# Side-chain swaps in a minibinder against a thioredoxin family protein

The target was a thioredoxin family protein from Pirellulaceae, or possibly one domain of it.

Target sequence: MMTLDRELSGDRLSIVHFWATWNNVDKLMDVELHALRPDFYDVVNFLSMDTDDSDAWDFIQSCQVLNLPALGFFKGQSHLDTLIGLGERHVLAQAIRQWIKAAGGEPDDAREPPS

Starting binder sequence: QSYREFLEEQLRALKEQFRETGLIAFPRPPRDPADRRVWAEVNLEALEFLLENRDFEEGEYSEELREDLEEDRDAIREELAQ

A model of the two together, with the target as the first chain:
């Protein structure tokens, strides 16, 4: 089992920052995501993946990661969407809230997303 | 469609995306070395666009982060000057 597959094995919403060392813009994405962690850490797994990892190619293609930075949204191992591009934290937060609501629609696991 | 036309179309789309959503993204460098110079030209334009249009103070980005991107810009400029 690949490391990311193990980290995605839970039933929580995960967001995966797809990055590469050739793209210093990913450092700006790290700043944005770090600013968001306090608001979401208890309901969202914040993960990352180096897209130049030799094991990553097929997974990257299946998630439609065309350009970087990118943010993948997952419920367990199920890919929900990929947001392409460096976004400001308020834009990213809105996307996270929308997926928390959509992914948490099961009766026994319903929690109010942050507003 | 040539590789250059493809990249230039992507750059145009990225600039339009930025105006609508604030999102900007960068294409992966090509595997084929013959395509590297075309990528460098288009990527330089994208990087200059980011540096001219992103508010680094609003994002609370450090001066080191801006310097890293400016170093990338300068390195690409040097590559293209050869």
């Amino acid at each position: 089992m690949m490391t990311l597959d193990r980290e995605l094995s839970g039933d929580r919403l995960s967001i995966v920052h797809f990055w590469a060392t050739w793209n210093n813009v990913d450092k700006l994405m790290d700043v944005e995501l770090h600013a968001l962690r306090p608001d979401f850490y208890d309901v969202v797994n914040f993960l990352s993946m180096d897209t130049d990892d030799s094991d990553a190619w097929d997974f990257i293609q299946s998630c439609q990661v065309l350009n970087l930075p990118a943010l993948g949204f997952f419920k367990g191992q199920s890919h929900l969407d990929t947001l392409i591009g460096l976004g400001e934290r308020h834009v990213l937060a809105q996307a996270i809230r929308q997926w928390i609501k959509a992914a948490g629609g099961e009766p026994d696991d319903a929690r109010e997303p942050p507003s | 469609q040539s590789y250059r036309e493809f990249l230039e179309e992507q750059l145009r789309a990225l600039k339009e995306q930025f105006r609508e959503t604030g999102l900007i993204a960068f294409p992966r460098p090509p595997r084929d070395p013959a395509d590297r110079r075309v990528w460098a030209e288009v990527n330089l334009e994208a990087l200059e666009f980011l540096l001219e249009n992103r508010d680094f103070e609003e994002g609370e980005y450090s001066e080191e982060l801006r310097e890293d991107l400016e170093e990338d810009r300068d390195a690409i400029r040097e590559e293209l000057a050869q």

All structures and binding outcomes here were computed from models of the complex, and none was measured.

Round 1. The binder loop swaps A25→V and G59→A together left the prediction about level. Binder A25 had rested against target I84, and the larger valine also reached N67, L68 and G85. At position 59, a backbone hydrogen bond to target R89 disappeared, and the binder shifted on the target. A gain may have cancelled a loss, but neither swap was tried alone. The starting design remained the incumbent, the best design so far.

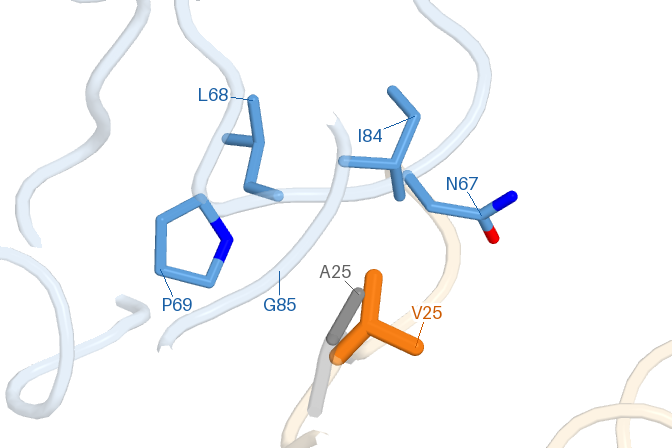
Binder A25→V beside target N67, L68, I84 and G85, with the old side chain gray, the new one orange and target residues blue. Throughout, dashed lines are the polar contacts of just the one model drawn; the description keeps to bonds found in a majority of the models.

Round 2. With L69→Y in the binder's third helix, predicted affinity fell steeply. Leucine had nestled against N24, V25 and L28 on a target helix, whereas tyrosine met only V25, and the binder moved. The bulky ring probably fitted poorly between the helices. The swap was dropped.

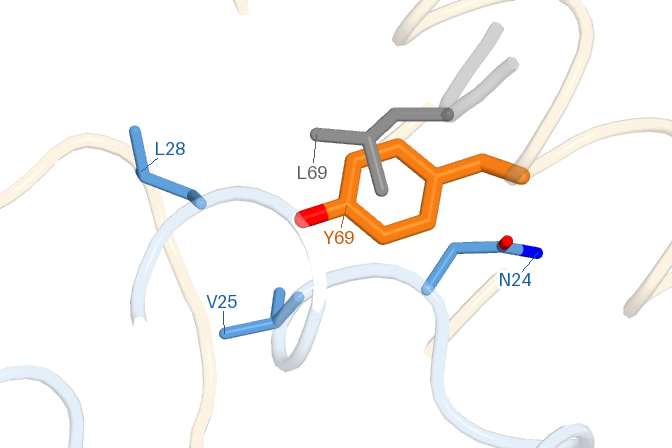
Binder L69→Y with target N24, V25 and L28.

Round 3. Pairing Y61→Q in a binder loop with L69→K gave a design inferior to the incumbent by the score. Y61 had lain against target L28, V31 and E32 and hydrogen-bonded to E32, but glutamine kept only L28. Lysine merely grazed target N23, N24 and V25. Both swaps gave up nonpolar packing, so either could have been responsible, and neither was kept.

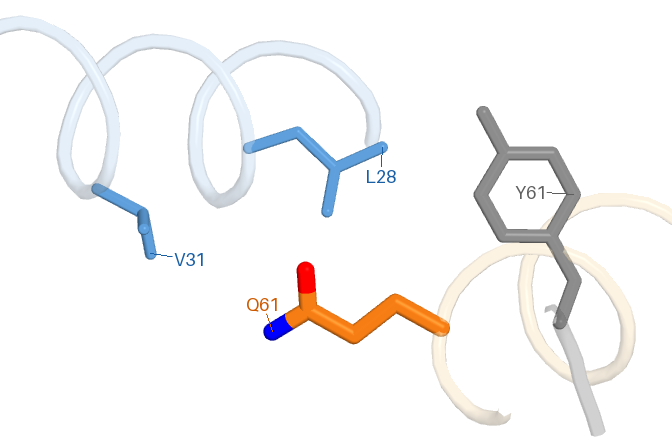
Binder Y61→Q near target L28 and V31, with the old binder overlaid on the new pose.

Round 4. The binder loop swap F26→M came out behind in the prediction. Methionine preserved the contact with target V25 and the backbone hydrogen bond to target L68, and even added contacts with W22 and N23. Touching more residues was not enough, perhaps because a flexible chain filled this space less well than a rigid, flat ring. Phenylalanine stayed.

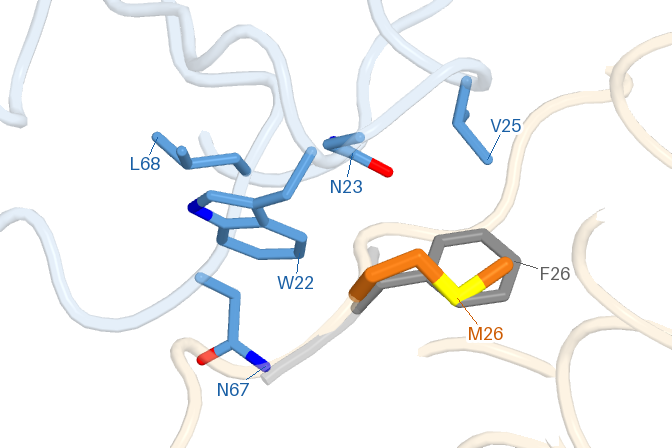
Binder F26→M among target W22, N23, V25 and L68.

Round 5. Trying A25→F in the binder made little difference to predicted affinity. The ring retained alanine's contact with target I84 and extended to N67, while neighbouring binder I24 stopped packing against target L86. As in round 1, position 25 seemed to have room for a larger side chain without profiting from it. The incumbent stood.

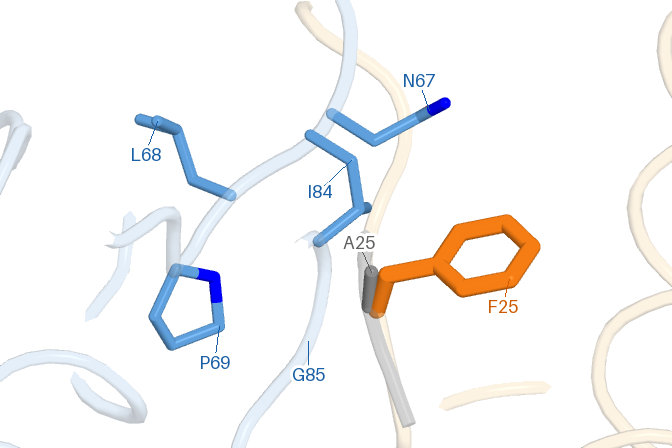
Binder A25→F alongside target N67, L68, I84 and G85.

Round 6. The binder swap L69→Q roughly tied with the incumbent by the score and was not adopted. Glutamine only brushed target V25, giving up leucine's packing on the target helix. The binder also resettled, bringing its L14 against target N67 and its L23 against target G85, which may have compensated. Lost leucine contacts alone therefore seem unlikely to explain the tyrosine result in round 2.

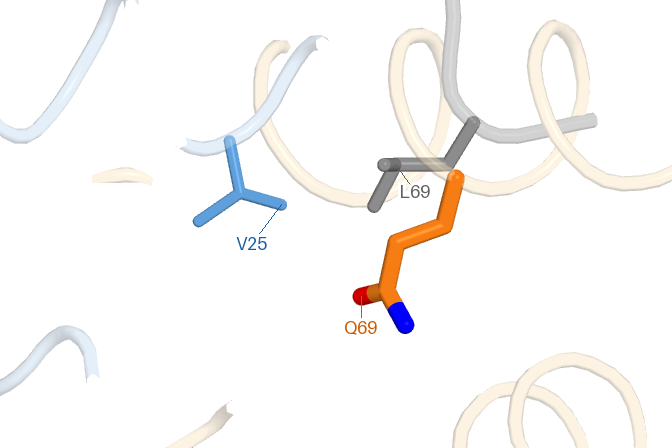
Binder L69→Q next to target V25, with the old binder superimposed on the new pose.

Round 7. After L65→Q in the binder's third helix, predicted affinity fell. Leucine had leaned on target K27 and L28, and glutamine held only L28. Among other rearrangements, binder R28 lost its salt bridge to target D52. A polar amide was probably a poorer partner for the target's leucine and the hydrocarbon stem of its lysine, and the incumbent kept L65.

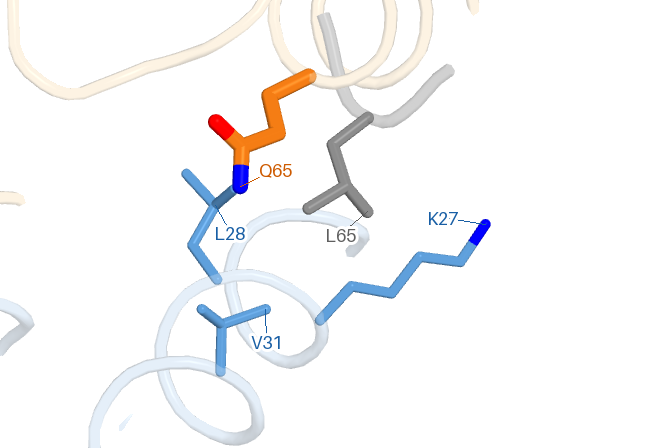
Binder L65→Q facing target K27, L28 and V31.

Round 8. The binder loop swap I24→Q came out ahead in the prediction and produced a new incumbent. The backbone hydrogen bond to target L86 survived, isoleucine's packing against that residue went, and adjacent binder L23 gained contact with target G85. Glutamine made no new contact itself, so the cause is uncertain. The loop may have settled more easily without isoleucine's particular shape.

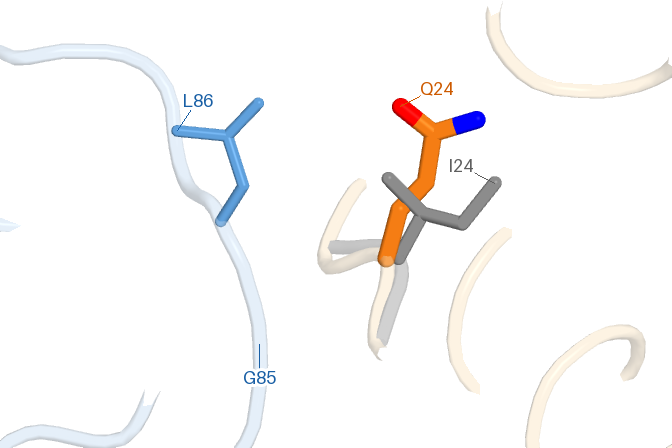
Binder I24→Q beside target G85 and L86.

Round 9. N43→Q in the binder's second helix and D68→A in its third were made together, and predicted affinity rose. N43 had made no lasting contact, and glutamine just skimmed target W22. Position 68 traded a salt bridge with target K27 for packing against target N24, plausibly because a small, helix-friendly alanine allowed a close approach. Meanwhile, binder R28 gained a backbone hydrogen bond to target L66 and packing against L66 and L68. The credit could not be divided between the swaps, and both joined Q24 in the incumbent.

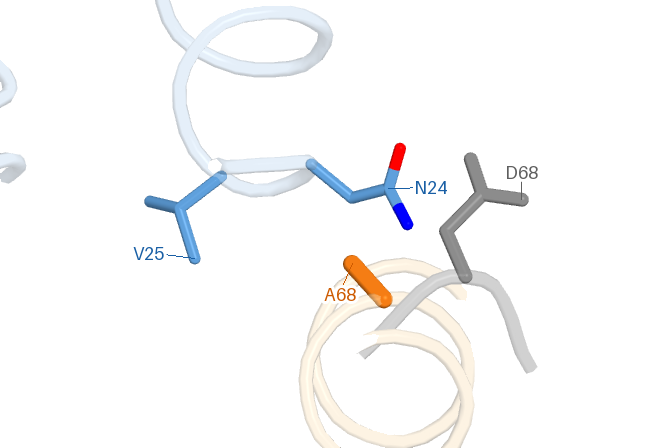
Binder D68→A near target N24 and V25, with the old binder overlaid on the new pose.

Round 10. The score was about the same after the binder loop swap R28→L. Arginine had hydrogen-bonded to the backbone of target T51 and lain against W57, V65, L66 and L68. Leucine packed against target T51, L66 and L68 and preserved the backbone hydrogen bond to L66. This suggests that the main chain and nonpolar bulk mattered more here than the positive charge. The incumbent retained arginine.

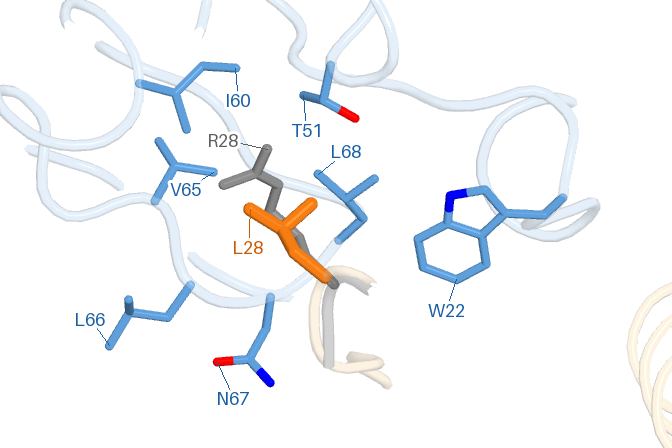
Binder R28→L among target T51, V65, L66 and L68.

Round 11. W39→F, in the binder's second helix, was far inferior by the score and was discarded. Tryptophan had packed against target W22, while phenylalanine found no consistent partner. With no other contact changing, the likely inference is that the larger double ring covered this target tryptophan in a way a single ring could not.

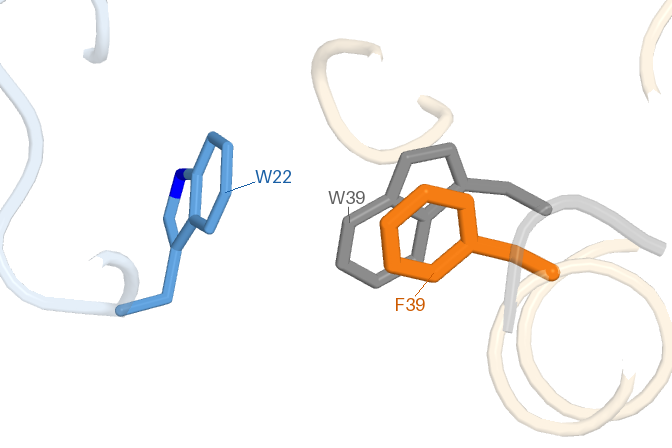
Binder W39→F opposite target W22.

Round 12. The binder swap F26→Y came out far behind in the prediction. In the incumbent, F26 touched both W22 and V25 of the target. Tyrosine kept V25 and the backbone hydrogen bond to target L68 but lost W22, and binder L14 parted from target N67. The added hydroxyl may have been hard to accommodate in a snug, largely nonpolar site. Together with round 4, this pointed to a preference for phenylalanine, which stayed.

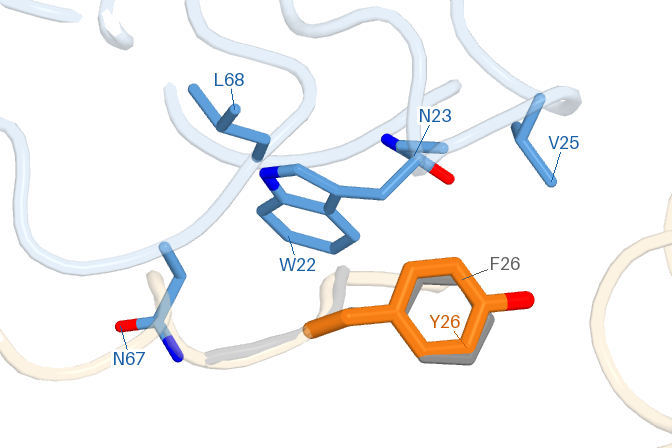
Binder F26→Y with target W22, V25, N67 and L68.

Round 13. When Q17→F in the binder's first helix was combined with W39→F, predicted affinity fell sharply. Position 17 only glanced against target I84, before and after. This time F39 did reach target W22, while binder R28 lost its hydrogen bond to the backbone of target T51. Given round 11, W39→F was the probable cause, and simply touching W22 seemed no substitute for tryptophan's broad face. Neither swap was carried forward.

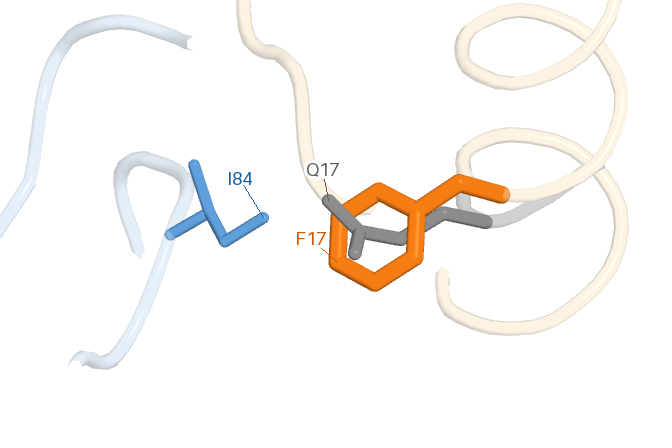
Binder Q17→F near target I84.

Round 14. P27→I in the binder loop left predicted affinity essentially unchanged. Proline and isoleucine both sat at the fringe of target W22, L66 and N67. Exchanging a backbone-constraining ring for a branched side chain created no firm contact, and the incumbent stayed as it was.

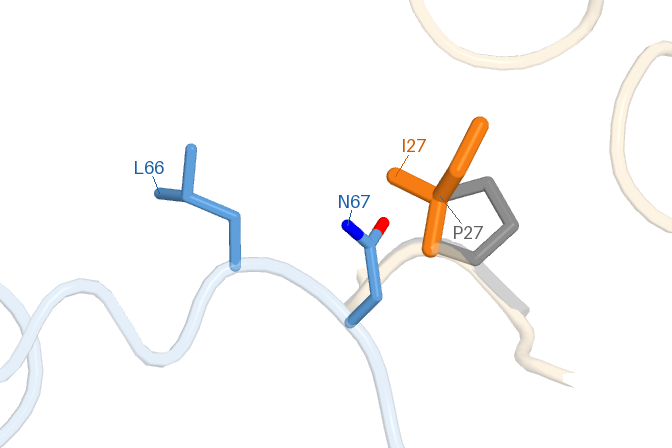
Binder P27→I beside target L66 and N67.

Round 15. The binder swap Q24→V proved superior by the score and entered the incumbent. Valine maintained the backbone hydrogen bond to target L86 and added packing against target V25. Hydrophobicity alone would not explain this, since glutamine had earlier outscored isoleucine. Valine, one carbon smaller than isoleucine, may have offered a nonpolar surface of a more suitable size, although the two were never compared in the same background.

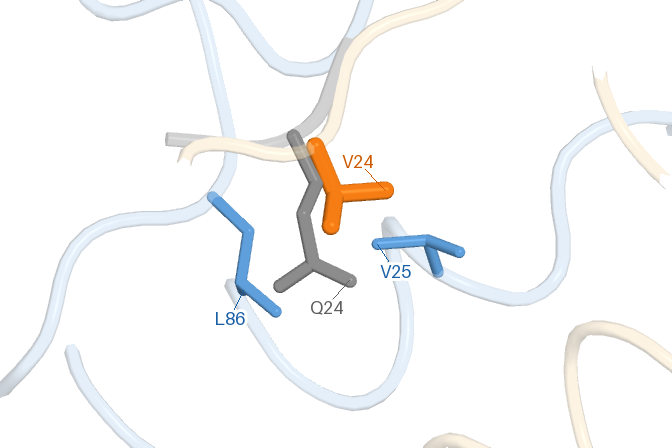
Binder Q24→V with target V25 and L86.

Round 16. E64→D in the binder's third helix finished about even in the prediction and was not kept. Both acidic side chains made only marginal contact with target L28. Shortening a peripheral residue while preserving its charge apparently changed little.

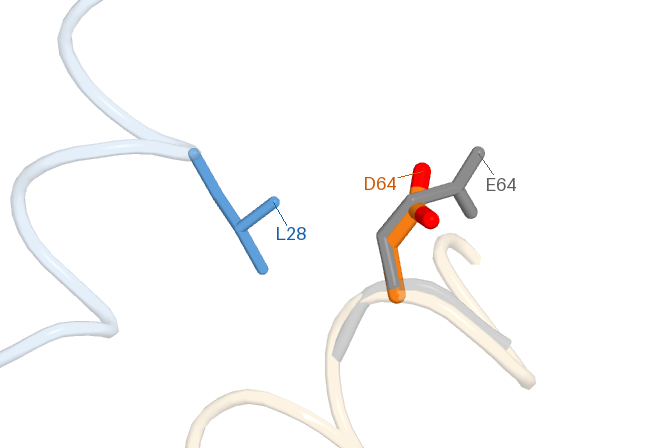
Binder E64→D near target L28.

The best design overall was the incumbent from round 15, carrying I24→V (by way of glutamine), N43→Q and D68→A. It came out far ahead of the starting design in the prediction, and its interface was modelled with confidence.

Final binder sequence: QSYREFLEEQLRALKEQFRETGLVAFPRPPRDPADRRVWAEVQLEALEFLLENRDFEEGEYSEELREALEEDRDAIREELAQ

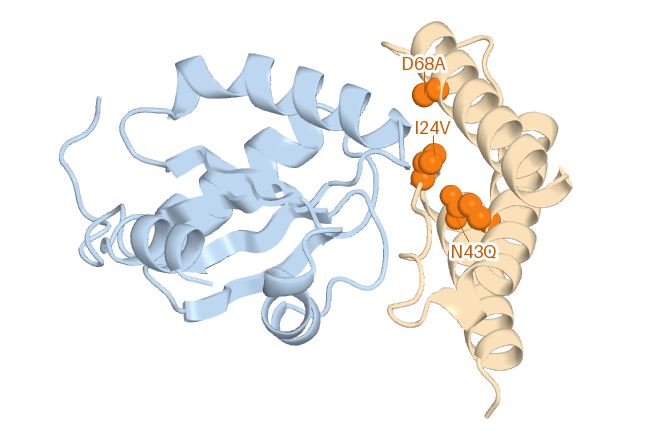
The whole final complex, with the target pale blue, the binder pale orange and the side chains changed by I24→V, N43→Q and D68→A as orange spheres.

Against this target, the predictions favored a binder loop anchored through its backbone, with binder positions 24, 26 and 28 hydrogen-bonded to target L86, L68 and L66, respectively. Compact, nonpolar valine was preferred at 24 and phenylalanine at 26, both against target V25, while 28 accepted either arginine or leucine. Target W22 was covered by binder F26, P29 and W39, and the full tryptophan ring at 39 appeared especially important.

Along the target helix, the favored design placed a leucine at binder position 65 against target V25 and L28, and a tyrosine at 61 against target E32 and L86. Binder A68, tested only together with Q43, sat against target N24 and V25, while binder E71 and D72 hydrogen-bonded to N24.

The predictions argued against methionine or tyrosine at binder position 26, phenylalanine at 39, glutamine at 65, tyrosine at 69, and the combination of Q61 with K69. Extra bulk at 25 and the swaps at 27 and 64 brought no clear benefit. Overall, they favored side chains sized to fit around target W22, V25 and L28 over ones that simply touched more of the target.